# Minibinder substitutions against catechol 2,3-dioxygenase

The target is catechol 2,3-dioxygenase from Arboricoccus pini.

Target sequence: MSLVVADFDHLVLNVTDVEASARWYEDVLGMRREEFQGGDGPRLALKFGRRKINLRPADASQKDWFTASEARPGSADLCFLTSTSPAEVMTHLRTLGVSIEAGPTKKQGALGTLDSIYCRDPDGSLIEIASYAGHPVVRR

Starting binder: GKSREELIKEAIEDIDVDINDTYLLLVELSKIASEEDYDKLAEEYEKVKKLQRELRKNPDDLEKLEKLRKEIKELKKKAKKVKKKYQ

Co-folded model of the target and the binder:
Amino acid sequence: MSLVVADFDHLVLNVTDVEASARWYEDVLGMRREEFQGGDGPRLALKFGRRKINLRPADASQKDWFTASEARPGSADLCFLTSTSPAEVMTHLRTLGVSIEAGPTKKQGALGTLDSIYCRDPDGSLIEIASYAGHPVVRR
Amino acid sequence: GKSREELIKEAIEDIDVDINDTYLLLVELSKIASEEDYDKLAEEYEKVKKLQRELRKNPDDLEKLEKLRKEIKELKKKAKKVKKKYQ
């Protein structure tokens, strides 16, 4: 019997400033913060849908918080799904003063073609905000 | 029991989960369902999504949040039922 994984559960994101990153992800991506206990004391996560991101301070040691071999802030390249249209995403980012790095552009996602818009988080990690082509349309 | 604040937090989380689950069902249905079945679900979804966005701006109305939680849960069930028609 071969191992088969069921799903993606969570990501650990290495950041320069946990609080600044939490506020950014809450404000820009609508995530919800949640405190949880780690071996070294309280830690902070960002919840969205059925997933979470644990925010790891980059200056934590591997001994206190075991993580990837390369824990450099700004090295992530992440795609988040939304049912919000690309036009509305662009308006949202502009209202918040978040620069649009690229898009709208077509990209291939796990379930088909995405309409994608790119920005940078506080450490410079690439953030793709995407919706599937043919997403729900409100009849007018 | 749970505080009002805890109930609000739970309702917001449940709505977020079901909104996302229903979106992915609609992505699938856009490929397989009739135009009529898909359009009905998509229209309901957009109404629920607009209400969620409004309630997130002022999330202290537990009764409206609970009503929305029930509405999206029923829409998710409806989407699953429509999916069975095409299996």

All structures and binding changes here are computational predictions, and none has been checked by measurement.

## I12V, E13N and Y23F

Together, I12V, E13N and Y23F are predicted to be severely damaging. In the starting binder's first helix, I12 grazes target R32, E13 pairs with target K47, and Y23 lies against target T82, S83, Y132 and H135 while hydrogen-bonding to the Y132 backbone. Removing a charge and a hydroxyl could cost both polar links, but the mutant cannot be docked reliably, so the cause is uncertain.

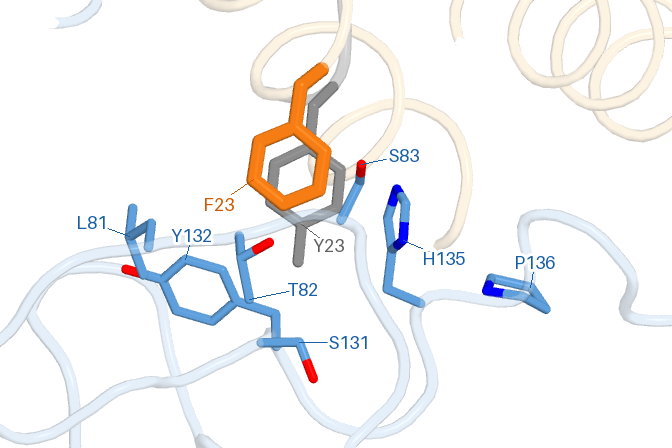
Y23F near target T82, S83, Y132 and H135, with the old side chain gray, the new one orange and target residues blue. Each close-up shows one of several predicted models, with close polar atoms joined by dashes; the text follows the consensus of the predictions, so the two can differ.

## V27K, S30Y and Y38L

The V27K, S30Y, Y38L mutant is expected to reduce affinity sharply. Binder V27 normally rests on target Y132, S30 has no lasting contact, and Y38 in the second helix skims target G134 to V137. Charge at a hydrophobic contact or extra bulk at 30 might be responsible, though no trustworthy binding mode emerges to check this.

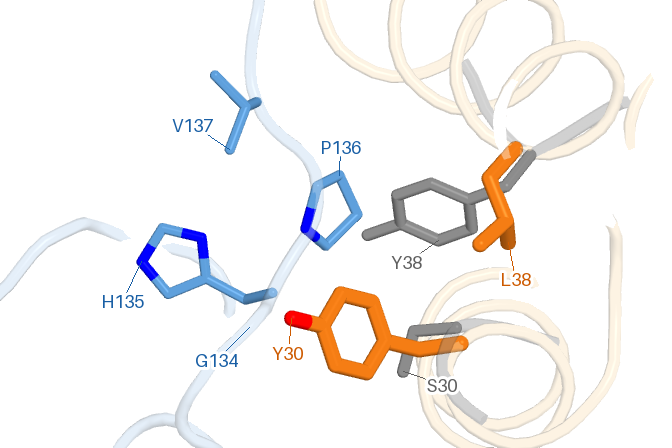
S30Y and Y38L overlaid on the earlier design's pose, beside target G134 to V137.

## V17F

On its own, V17F is predicted to be highly damaging. The binder's valine sits against R50 in a target loop, and with phenylalanine the complex no longer models convincingly. The ring is probably too large for this spot.

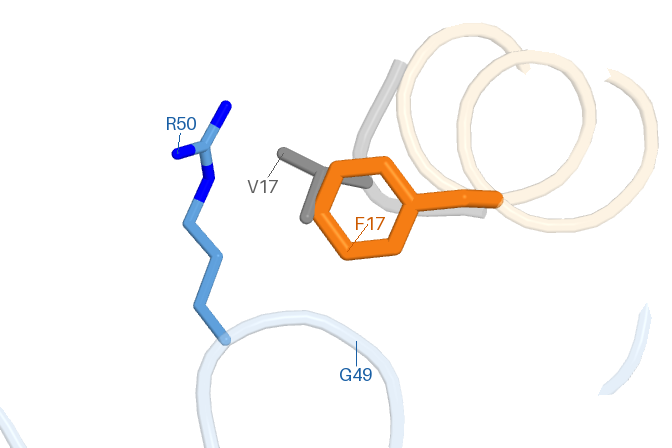
V17F beside target G49 and R50.

## Y45F

Y45F is predicted to be tolerated, with essentially no change. This second-helix residue loses its hydrogen bond to target S83 but keeps its ring against that serine, so the hydroxyl appears dispensable. The starting design remains the baseline.

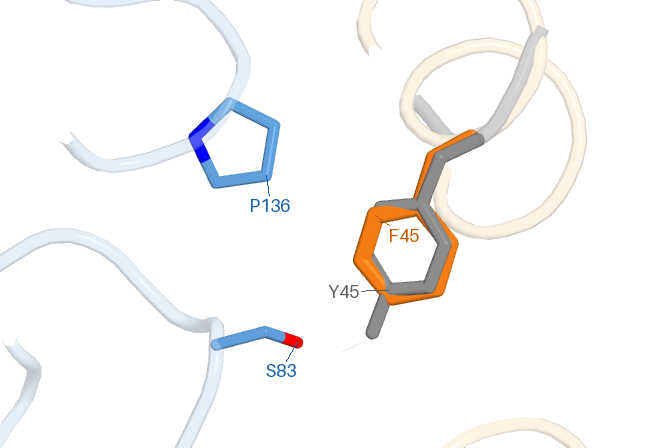
Y45F with target S83 and P136.

## L24I, V27H and E46A

Combining L24I, V27H and E46A is expected to enhance affinity. Binder L24 only brushes the target, whereas I24 settles against target L111 and Y132. H27 contacts the same pair and hydrogen-bonds to the L111 backbone, while A46 gives up the glutamate's contact with target V138. Better coverage of the hydrophobic patch may explain the gain, but no single substitution can be credited. All three enter the baseline.

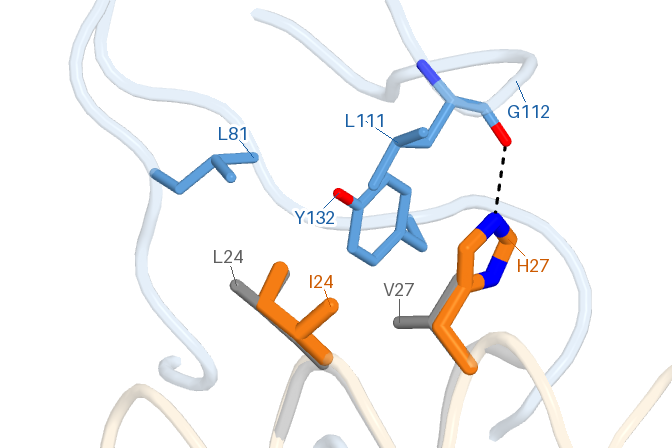
V27H and L24I near target L81, L111 and Y132.

## V17F on the I24, H27, A46 baseline

Here V17F is expected to reduce affinity greatly. The ring contacts target G49 instead of R50, the binder shifts, and its D16 loses a salt bridge to target R32. New contacts from binder N20 and Y38 evidently do not compensate. Bulk at 17 seems to push the helix out of place.

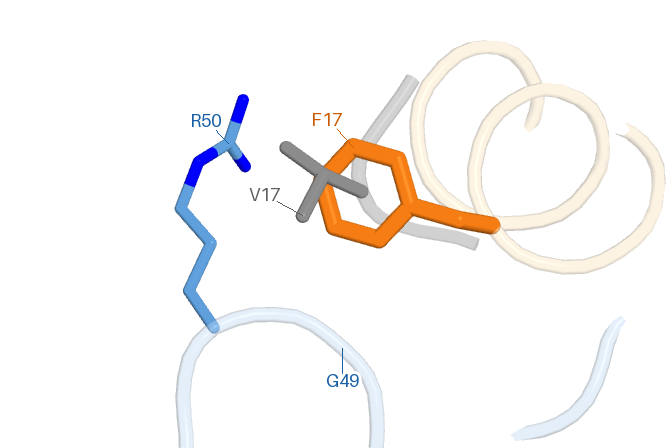
V17F next to target G49 and R50.

## V17F, H27V and Y45F

The trio V17F, H27V and Y45F is predicted to be damaging. F17 stays against target R50, but the binder shifts and its D16 again parts from target R32. V27 and F45 keep nonpolar contacts while losing hydrogen bonds to target L111 and S83, respectively. Given its behavior alone, F17 is the likeliest cause.

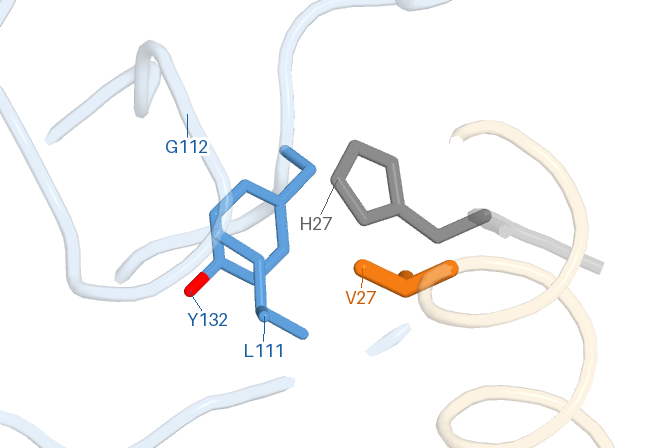
H27V with target L111, G112 and Y132.

## D16S, A42G and R56I

Reduced affinity is expected from D16S, A42G and R56I. Binder S16 hydrogen-bonds to target R32 and the G49 backbone, but cannot form aspartate's salt bridge. G42 largely loses alanine's contact with target V137, and glycine may also loosen the second helix. I56 drops only a marginal contact, so the other two substitutions look more suspect.

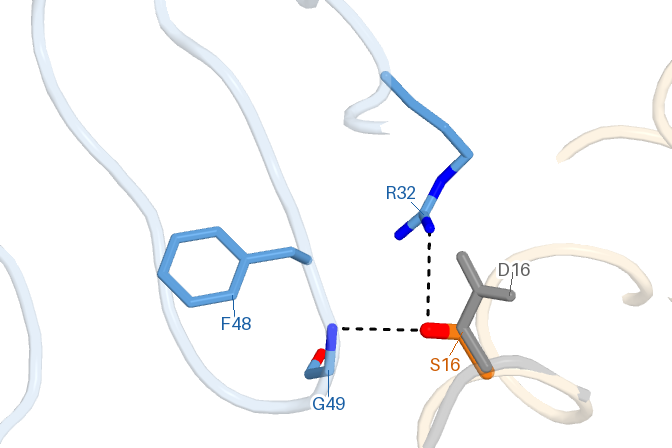
D16S near target R32, F48 and G49.

## R53K

R53K is predicted to be tolerated, leaving affinity about where it was. Neither side chain engages the target consistently from this second-helix position, and the charge is conserved. The baseline keeps R53.

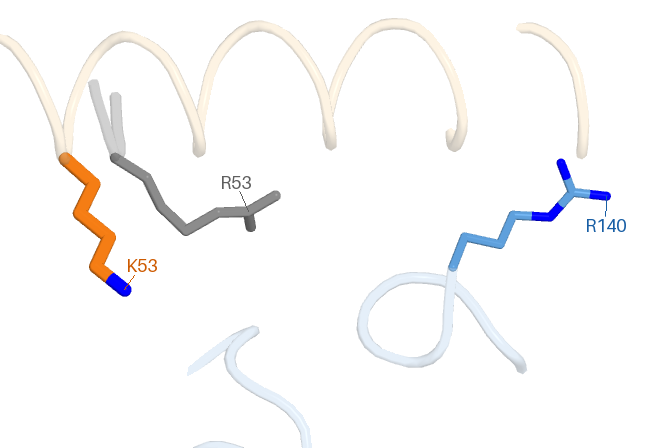
R53K with target R140.

## N20P, Y38L and Y45F

As a set, N20P, Y38L and Y45F are predicted to be advantageous. Binder positions 20 and 38 touch the target only lightly before and after. F45 loses the hydrogen bond to target S83, stays against that residue, and trades target V138 for V137. Elsewhere, binder Y23 and L26 gain interactions with target H135, and binder E35 pairs with target R139.

The benefit may come from a better fit to the target's C-terminal segment. Y45F was neutral alone earlier, and the others are not isolated. All three are carried forward.

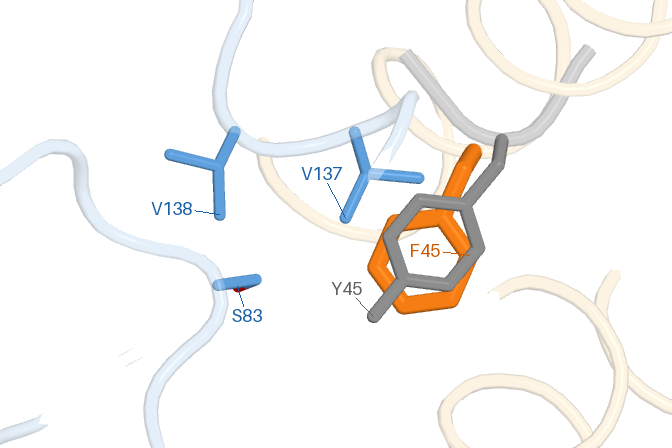
Y45F beside target S83, V137 and V138.

## H27V

Restoring valine with H27V is expected to enhance affinity. The hydrogen bond to the target L111 backbone disappears, but V27 nestles against target L111, Y132 and H135. Binder L26 now reaches target V137 and makes a backbone hydrogen bond with H135.

A compact hydrophobe apparently suits this patch, so the earlier gain involving V27H may have come from its companion substitutions. V27 joins the baseline.

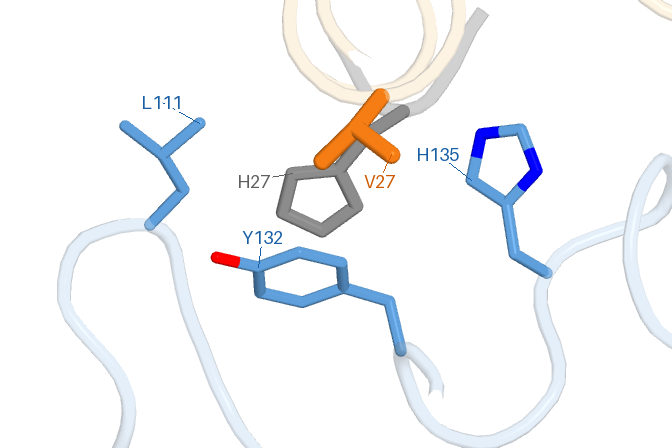
H27V among target L111, Y132 and H135.

## I24V, E43A and A46W

The I24V, E43A, A46W mutant is predicted to be damaging. Shortening binder I24 removes a faint contact with target Y132, and position 43 stays peripheral. W46 lies against target R140, as alanine already does, while binder L26 and A42 both lose target V137. The tryptophan may disturb that segment, although its effect cannot be separated from the others.

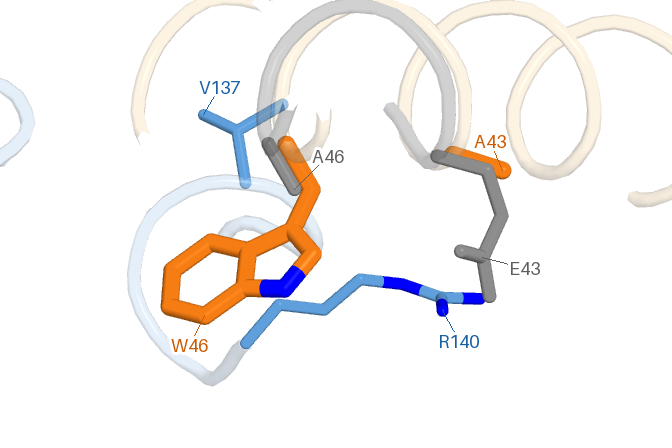
A46W and E43A near target V137 and R140.

## D21N, L26V and K49R

A large drop in affinity is expected with D21N, L26V and K49R. Neutral N21 still touches target R50 but forfeits the salt bridge. V26 retains leucine's contacts. Binder K49 hydrogen-bonds to the backbones of target S83 and V137, whereas R49 keeps only V137. The two missing polar links plausibly account for the decline.

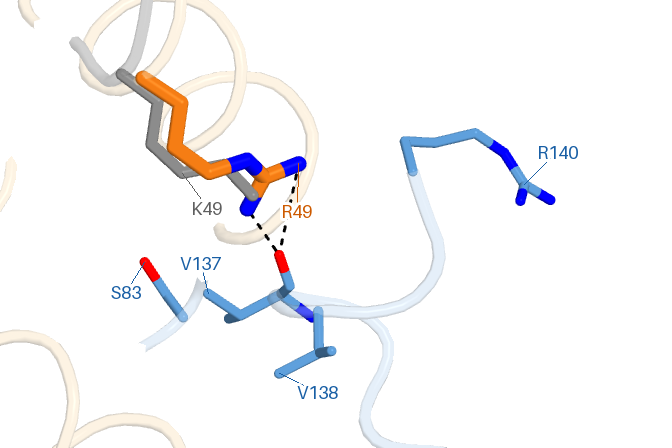
K49R with target S83, V137, V138 and R140.

## L26Y, E28Q and E43Y

L26Y with E28Q and E43Y is predicted to be strongly damaging. Y26 leans on target H135 but loses both the backbone hydrogen bond there and the contact with target V137. Binder Y23 also loses its bond to the target T82 backbone. Positions 28 and 43 remain at the fringe, which points tentatively to the larger ring at 26.

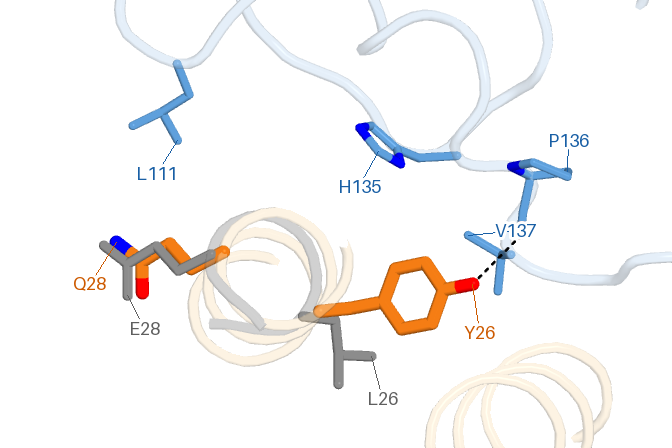
L26Y and E28Q near target L111, H135 and V137.

## P20I, D21E and I24R

Introducing P20I, D21E and I24R is expected to reduce affinity substantially. I20 gains contacts with target L81 and T82, and E21 preserves the salt bridge to target R50. R24, however, puts a positive charge against hydrophobic target L81 and close to target R51. That repulsion is a reasonable suspect, though the other substitutions may contribute.

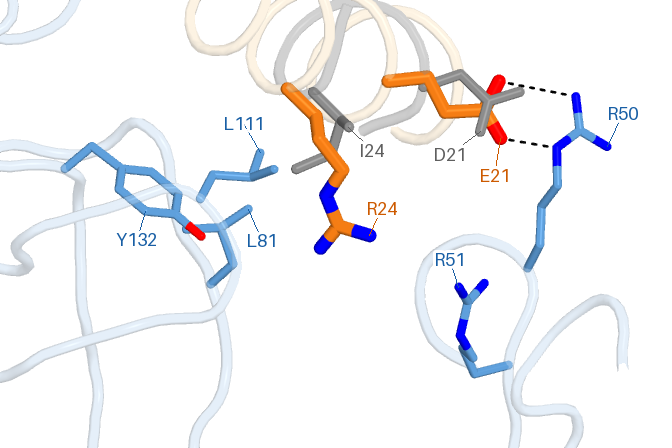
I24R and D21E near target R50, R51 and L81.

## E28D, D39E and A42R

For E28D, D39E and A42R, the prediction is heavily damaging. Position 28 still only skims target L111, but E39 loses aspartate's salt bridge to target R140. R42 replaces alanine's fit against target P136 and V137 with a positive charge near R140, and the binder shifts. Crowding and repulsion probably combine here.

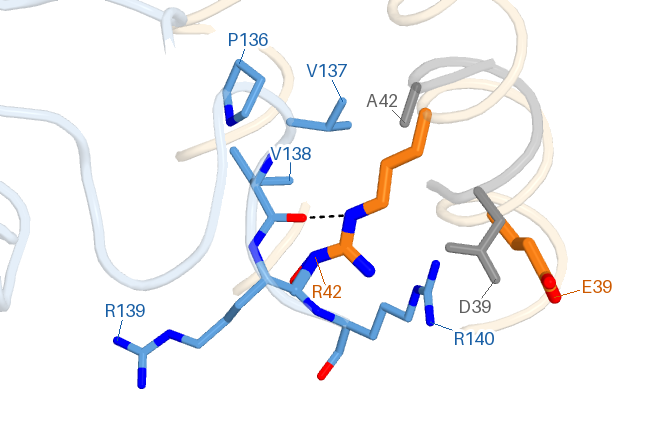
A42R and D39E beside target P136 to R140.

## The best design overall

The best design is the baseline reached with the single H27V substitution. It differs from the start by N20P, L24I, Y38L, Y45F and E46A, has a confidently modelled interface, and is predicted to bind far better.

Final binder: GKSREELIKEAIEDIDVDIPDTYILLVELSKIASEEDLDKLAEEFAKVKKLQRELRKNPDDLEKLEKLRKEIKELKKKAKKVKKKYQ

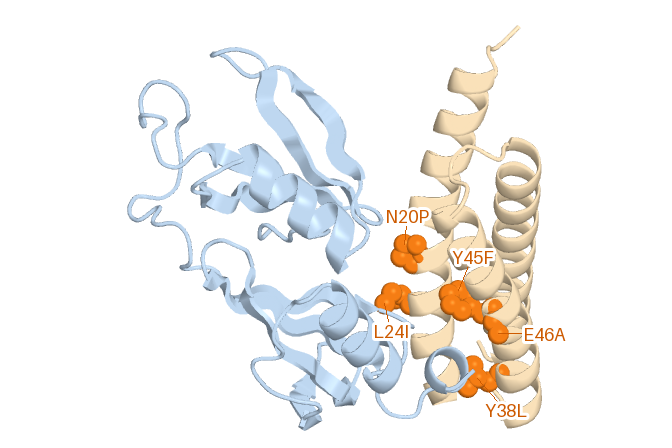
The final complex, with the target pale blue, the binder pale orange and side chains that differ from the start as orange spheres.

## What this target wants

The predictions favor acidic binder residues facing the target's arginines: D16 for R32, D21 for R50 and D39 for R140. They also favor compact hydrophobes, with V17 against target R50, V27 on target L111, Y132 and H135, and L26 and A42 against target V137. Binder L38 and F45 extend that nonpolar surface over target P136 and V137.

The favored design grips the target's backbone too, through the tyrosine at binder position 23 (to T82 and Y132) and the lysines at 31 (to L111) and 49 (to S83 and V137). The hydroxyl at 45 appears optional, and 53 accepts lysine or arginine.

The clearest thing to avoid is phenylalanine at 17. Positive charge at 24, 27 or 42, large rings at 26 or 46, and loss of the acidic partners also look unfavorable, though that evidence comes only from mutants with several substitutions.